Engineer: The target is the Variovorax immunity protein Imm1, or possibly one domain of it: MIDVTLNGELRAVASPQALRTALARFDADLPHYELWLCVPDGPSLCMLRSGPDAWLMHLRHPGDPGFTSEGDTARDGVAHYTLSNGQVDEYPLAWCIGLPRCHDAVVHFFASAGGRFDGVAWRES

The starting nanobody is: QVQLVESGGGLVQPRGSLRLSCAASGFTSRIIYVSWYRQAPGKEREMVSTINIKLGRTNYSDSVKGRFTISRDNAKNTVYLHMNSLKPEDTAVYYCNALTFTGNPWGQGTQVTVSS

Co-folded model of the target and the binder:
């Protein structure tokens, strides 16, 4: 039902618990990643991670300008992210939220079939 | 930045076919969705079709289902709209639009005219 892709590669995920276990392994095994969860014809969630920094983008439907996570707005500067095609890009540190909070949002999205997690402060894109 | 350039428009007979191209350049890894919109004279711009660049999933408006096909060639950073069984009501300026991590750029448009 929900498509999960890590760096462009489809992953089989059977349950919210399996997803949380997988996220811990992704963080342990990889220095960075682009993770997408997609409900067909419905909401999508991206977690973009570079080391300890990660941020989220939530789309309500295909073509939605969406919502970006809002972290500590006092953080200046950027983190560098390697995207699924290998290009490196920069995004504000102010968007980044802690990895546990990102995991909570990702698991919530999966368990609720596309819900936007209230534990994240969201900014309209 | 991401830039989009449409091409492939023209004059075509009813029941004819045409292929539009939307070529993307710049930071193309930022692209999440590419969509085709069209705007006929005196009408609002309307969504025609969209494709998720990451997953390849496609959507179509009811007015074009079964006649139009959207596809991608990621190696060329290009999205195509294959238009078949064209009708006079398909006459419009066709625009591509991208949803990216940081914005929603538009192309400048390409004219499609279907006449008898």
């Amino acid at each position: 039902m929900i498509d999960v892709t890590l760096n462009g590669e489809l992953r089989a995920v059977a349950s919210p618990q399996a997803l949380r276990t997988a996220l811990a392994r992704f963080d342990a095994d990889l220095p960075h990643y682009e993770l997408w969860l997609c409900v067909p014809d419905g909401p999508s969630l991206c977690m973009l991670r570079s080391g300890p920094d990660a941020w989220l983008m939530h789309l309500r439907h295909p073509g939605d300008p969406g919502f970006t996570s809002e972290g500590d707005t006092a953080r200046d500067g950027v983190a560098h992210y390697t995207l699924s095609n290998g290009q490196v890009d920069e995004y504000p540190l102010a968007w980044c939220i802690g990895l546990p909070r990102c995991h909570d949002a990702v698991v919530h999205f999966f368990a609720s079939a596309g819900g936007r997690f209230d534990g994240v402060a969201w900014r309209e894109s | 930045q991401v830039q989009l350039v449409e091409s492939g428009g023209g004059l075509v007979q009813p029941r004819g076919s045409l292929r539009l191209s939307c070529a993307a350049s710049g930071f193309t890894s930022r692209i999440i969705y590419v969509s085709w919109y069209r705007q006929a004279p005196g009408k609002e711009r309307e969504m025609v079709s969209t494709i998720n660049i990451k997953l390849g999933r496609t959507n179509y408006s009811d007015s074009v289902k079964g006649r139009f096909t959207i596809s991608r060639d990621n190696a060329k950073n290009t999205v195509y709209l294959h238009m078949n069984s064209l009708k006079p009501e398909d006459t419009a300026v066709y625009y591509c639009n991208a949803l990216t991590f940081t914005g929603n750029p538009w192309g400048q448009g390409t004219q499609v005219t279907v006449s008898s």

What is the site like?

Analyst: It spans target strands bearing hydrophobic residues such as Trp36, Met57 and Tyr91 and acidic ones such as Asp3 and Glu34, plus loops around Asp41, Pro62 and Asn85. Numbering is sequential along each chain, not by an antibody scheme. Every structure and binding effect here is computed, not measured. Each trial is compared with the baseline, the best design so far, initially the starting nanobody, which has no reliable pose.

Engineer: What do F27L and Y33F in CDR1 do?

Analyst: They are predicted to diminish binding. One removes a ring and the other a hydroxyl, but neither design docks convincingly, so contacts cannot explain it.

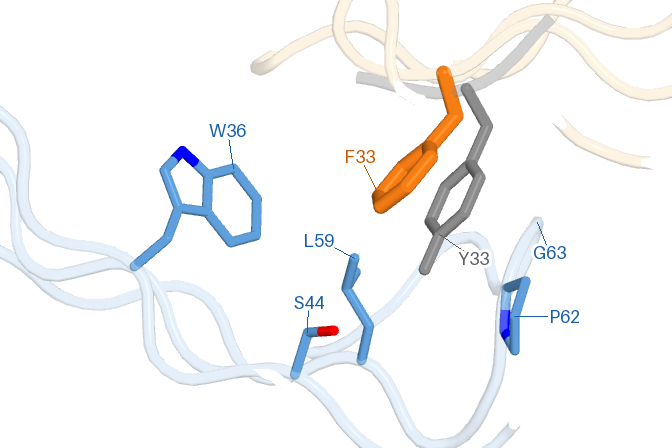
Y33F near target Trp36, Leu59 and Pro62, with the old side chain gray, the new one orange and target residues blue. Each close-up shows one of several predicted models, with close polar atoms joined by dashes; the text counts only contacts that most of the models share.

Engineer: And R30S with I32P, also in CDR1?

Analyst: This pair is also predicted to diminish binding. The loop loses a positive charge and gains a rigid proline, but without a dependable pose the cause is unclear.

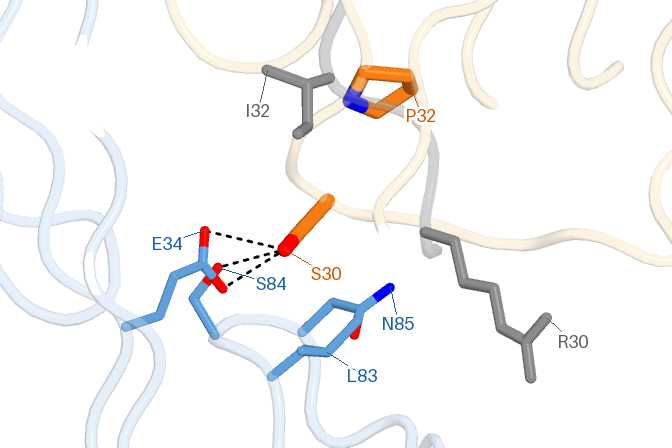
R30S and I32P near target Glu34, Leu83 and Asn85, with the old binder overlaid on the new pose.

Engineer: What about I32H in CDR1 with R57S in CDR2?

Analyst: Again the prediction is diminished binding. Placement remains too uncertain to say why, and the starting design stays the baseline.

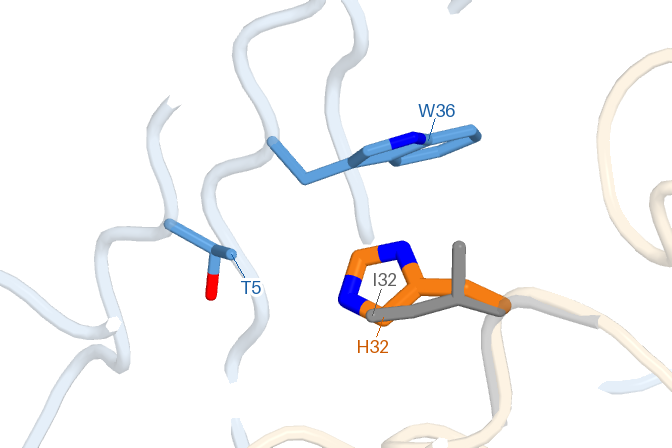
I32H near target Thr5 and Trp36, with the old binder overlaid on the new pose.

Engineer: How does T102M in CDR3 fare?

Analyst: It is predicted to boost binding and joins the baseline. A credible pose appears, with binder Met102 against target Tyr91, Pro92 and Trp95. Long, flexible methionine probably fits these rings better than short, polar threonine.

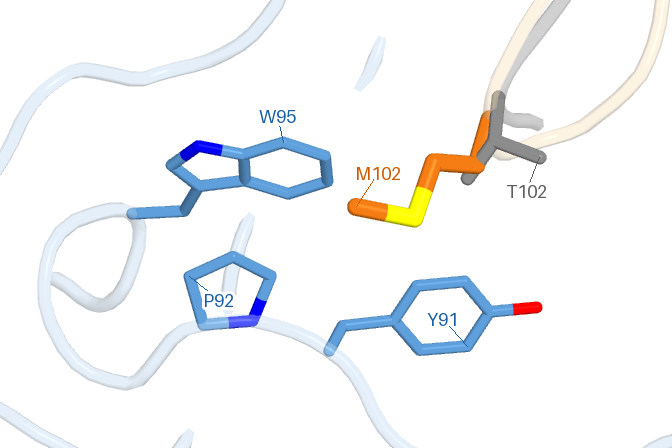
T102M beside target Tyr91, Pro92 and Trp95.

Engineer: What follows from T50L and L55F in CDR2?

Analyst: A large predicted boost, so both carry forward. Binder position 50 rests on target Pro62 before and after. Binder Leu55 only grazes target Thr5 and Cys38, whereas Phe55 lies across those, Asp3 and Trp36. Elsewhere, the backbones of binder Gly26 and Thr28 gain hydrogen bonds to target Gln87. A broad ring plausibly covers the strands better, though this trial cannot separate the replacements.

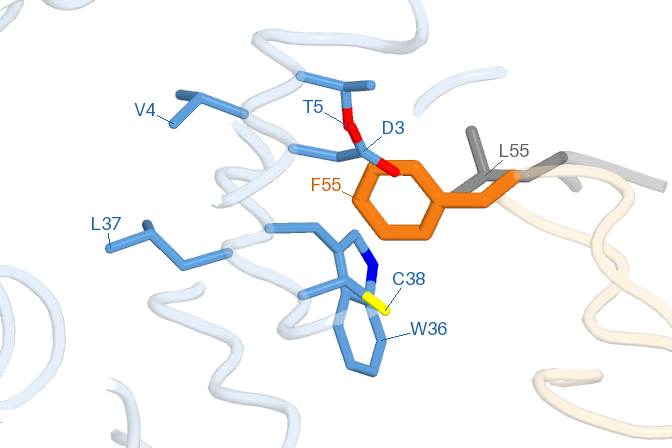
L55F beside target Asp3, Thr5, Trp36 and Cys38.

Engineer: What happens with F55H?

Analyst: It is predicted to diminish binding sharply. Binder His55 merely brushes target Cys38, and those backbone bonds to target Gln87 disappear. A smaller, more polar ring seems a poor substitute.

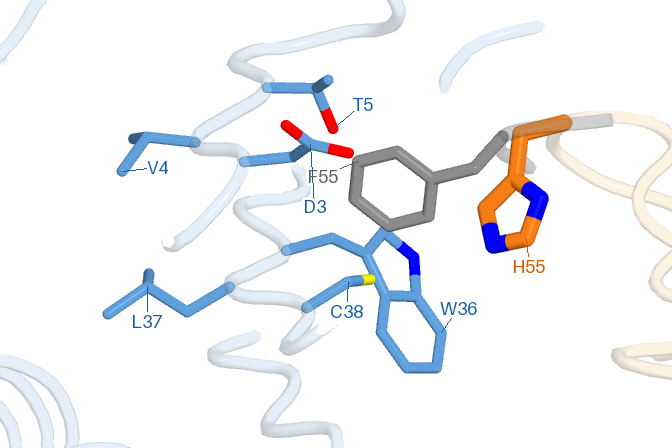
F55H beside target Thr5, Trp36 and Cys38.

Engineer: And F55P?

Analyst: Predicted binding diminishes. Binder Pro55 makes no lasting contact, and the same backbone bonds go. Losing the phenyl ring's coverage is a likely cause, but the contacts do not explain why proline costs less than histidine.

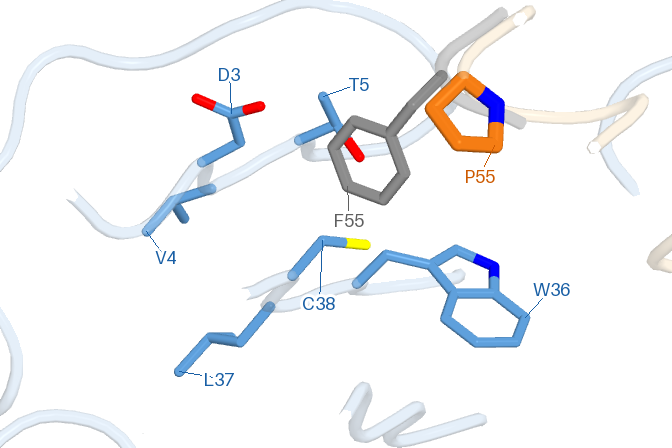
F55P near target Asp3, Trp36 and Cys38.

Engineer: What about G26L with R30S in CDR1?

Analyst: Together they are predicted to boost binding, and both enter the baseline. Binder position 26 loses its backbone bond to target Gln87. Binder Arg30's salt bridge to target Asp89 gives way to Ser30's faint contact with target Leu83, Asp89 and Tyr91. Meanwhile, binder Tyr33 gains hydrogen bonds to the backbone of target Gly63 and Asp64. The loop may settle more favorably overall, but neither replacement can take sole credit.

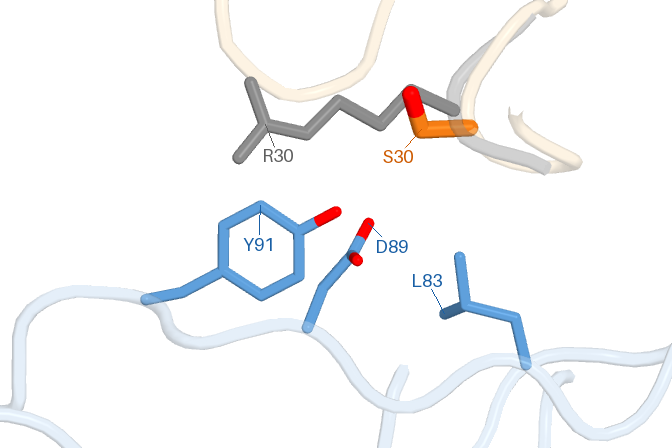
R30S beside target Leu83, Asp89 and Tyr91.

Engineer: How do F27L in CDR1 and F101V in CDR3 compare?

Analyst: They are predicted to diminish binding greatly. Binder position 27 loses only a glancing contact with target Gln87. Binder Phe101 nestles among target Glu34, Trp36, Cys46, Trp55, Met57, Leu83 and Tyr91; valine no longer reaches Cys46, Met57 or Leu83, and the pose shifts. An underfilled pocket is the likelier cause, though F27L may contribute.

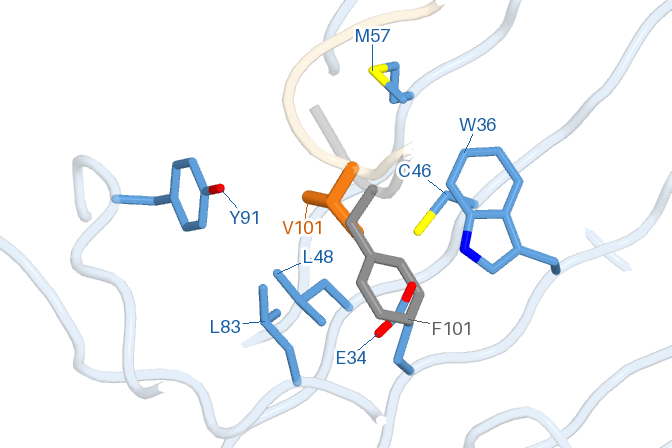
F101V among target Trp36, Met57 and Tyr91, with the old binder overlaid on the new pose.

Engineer: And N59Y in CDR2 with L99M in CDR3?

Analyst: That trial is predicted to diminish binding. Binder Tyr59 touches target Asp41 and Pro62 but lacks asparagine's hydrogen bond to Asp41. Binder Met99 keeps target Met57 and Pro65 but loses target Leu59. Either loss could matter.

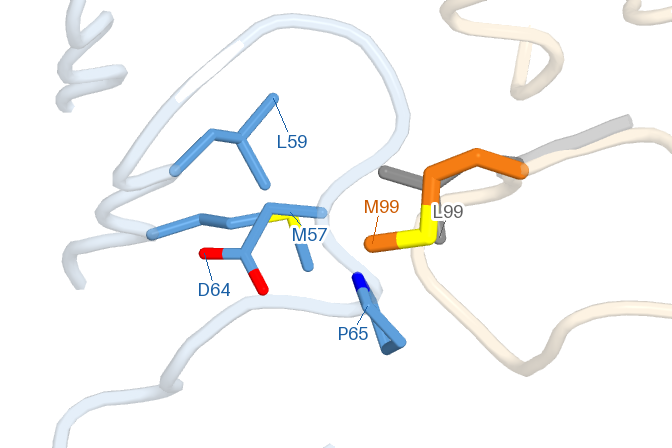
L99M near target Met57, Leu59 and Pro65.

Engineer: What does T28H in CDR1 do?

Analyst: Predicted binding is essentially unchanged, so the baseline stands. Threonine's hydrogen bond to target Gln87 gives way to a light touch on target Asn85. Binder Ser29 shifts its packing from Asn85 to Gln87, perhaps compensating.

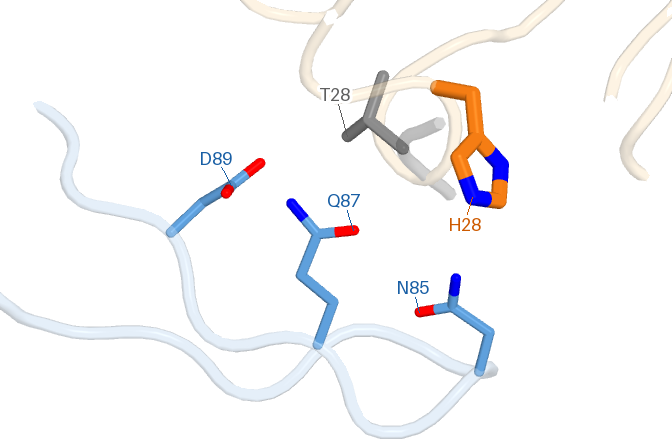
T28H near target Asn85, Gln87 and Asp89.

Engineer: What about S29R in CDR1 with R57K in CDR2?

Analyst: The pair is predicted to diminish binding. Binder position 29 trades hydrogen bonds with target Asn85 and Gln87 for one to target Val88's backbone and a salt bridge to Asp89. Binder position 57 switches its salt bridge from target Asp3 to Asp41 and leaves Pro40. Binder Phe55 and Asn59 also lose some packing, which the new charge pairs apparently fail to repay.

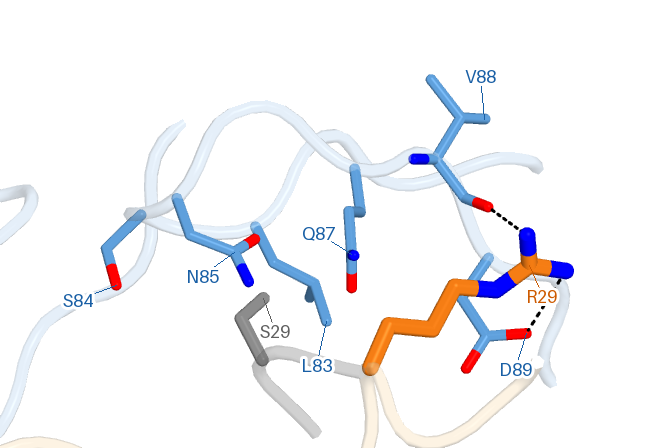
S29R near target Asn85, Gln87, Val88 and Asp89.

Engineer: And L50S with F55I?

Analyst: Binding is predicted to diminish steeply. Binder Ser50 hardly reaches target Pro62, Ile55 holds no stable contact, and binder Tyr33 loses its bonds to target Gly63 and Asp64. This fits a preference for phenylalanine at 55, though both replacements remove packing.

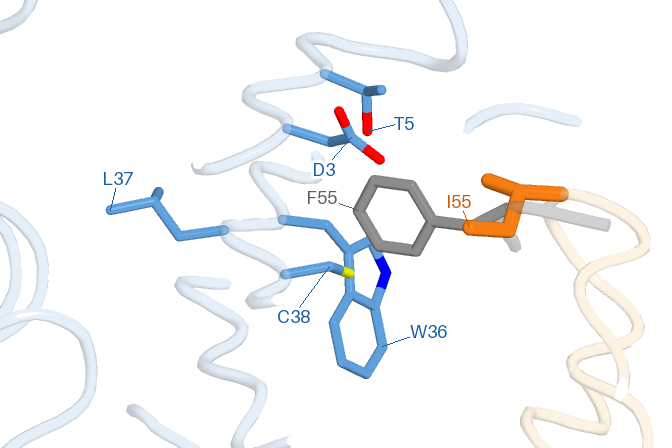
F55I near target Asp3, Thr5, Trp36 and Cys38.

Engineer: How does F27L with F101I turn out?

Analyst: It is predicted to diminish binding greatly, and no reliable pose remains. Isoleucine is hydrophobic but may lack the breadth to fill the pocket, although its effect is not isolated.

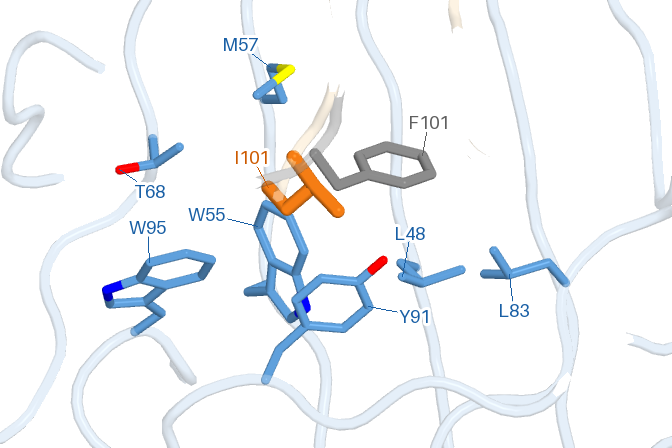
F101I near target Trp55, Met57 and Tyr91, with the variant overlaid on the earlier design's pose.

Engineer: What about S29K with F101H?

Analyst: Strongly diminished binding is predicted, with placement too uncertain to assign contacts. Polar histidine may suit the largely hydrophobic pocket poorly, and lysine may disrupt binder Ser29's hydrogen bonding.

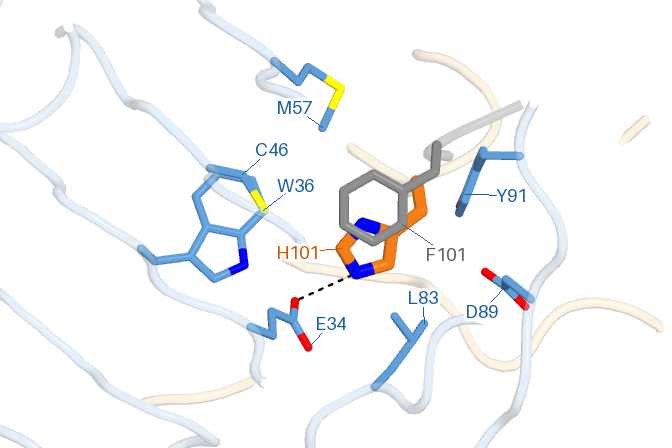
F101H near target Glu34, Trp36, Met57 and Tyr91.

Engineer: And F101R with N104L in CDR3?

Analyst: These too are predicted to diminish binding severely, leaving no trustworthy pose. In the baseline, binder Asn104 only skims target Pro65, so putting a charge in the pocket is the stronger suspect, even with target Glu34 nearby.

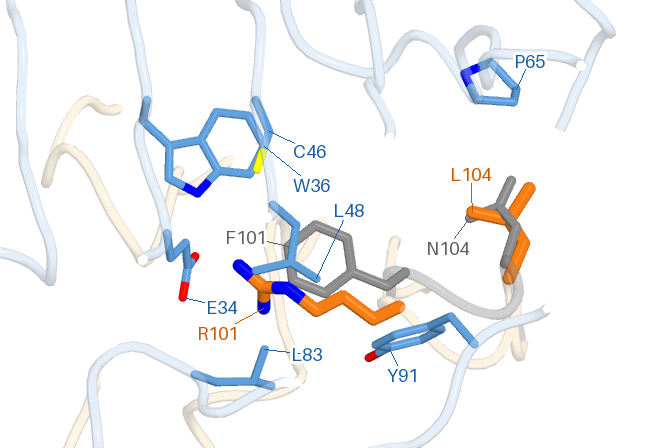
F101R and N104L near target Glu34, Trp36 and Pro65, with the variant overlaid on the earlier design's pose.

Engineer: Which design is best overall?

Analyst: The one carrying G26L, R30S, T50L, L55F and T102M, which together are predicted to boost binding greatly over the start, with a confidently modelled interface: QVQLVESGGGLVQPRGSLRLSCAASLFTSSIIYVSWYRQAPGKEREMVSLINIKFGRTNYSDSVKGRFTISRDNAKNTVYLHMNSLKPEDTAVYYCNALTFMGNPWGQGTQVTVSS

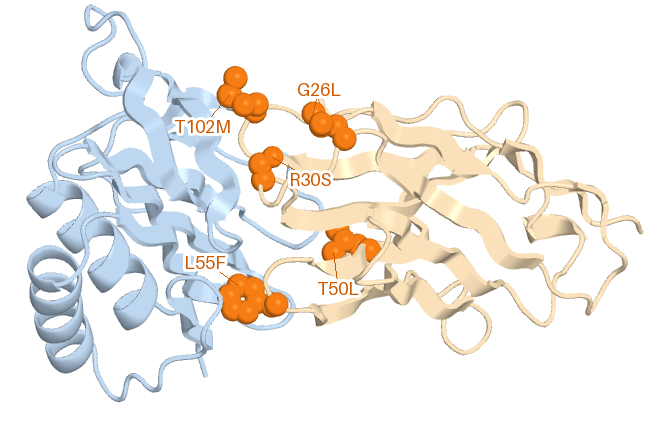
The final complex, with the target pale blue, the binder pale orange and side chains differing from the start as orange spheres.

Engineer: What does this target want from a binder?

Analyst: The predictions favor phenylalanine at binder position 55, across the strands by target Trp36, and methionine at 102, against target Tyr91 and Trp95. Paired replacements also point to phenylalanine at 101 for the hydrophobic pocket and, more tentatively, leucines at 50 and 99. Around these, binder Ser29, Tyr33 and Asn59 supply hydrogen bonds, while Lys54 and Arg57 pair with target Glu34 and Asp3. The predictions argue against smaller or more polar side chains at 55 and 101, a charge at 101, and giving up packing for an extra salt bridge.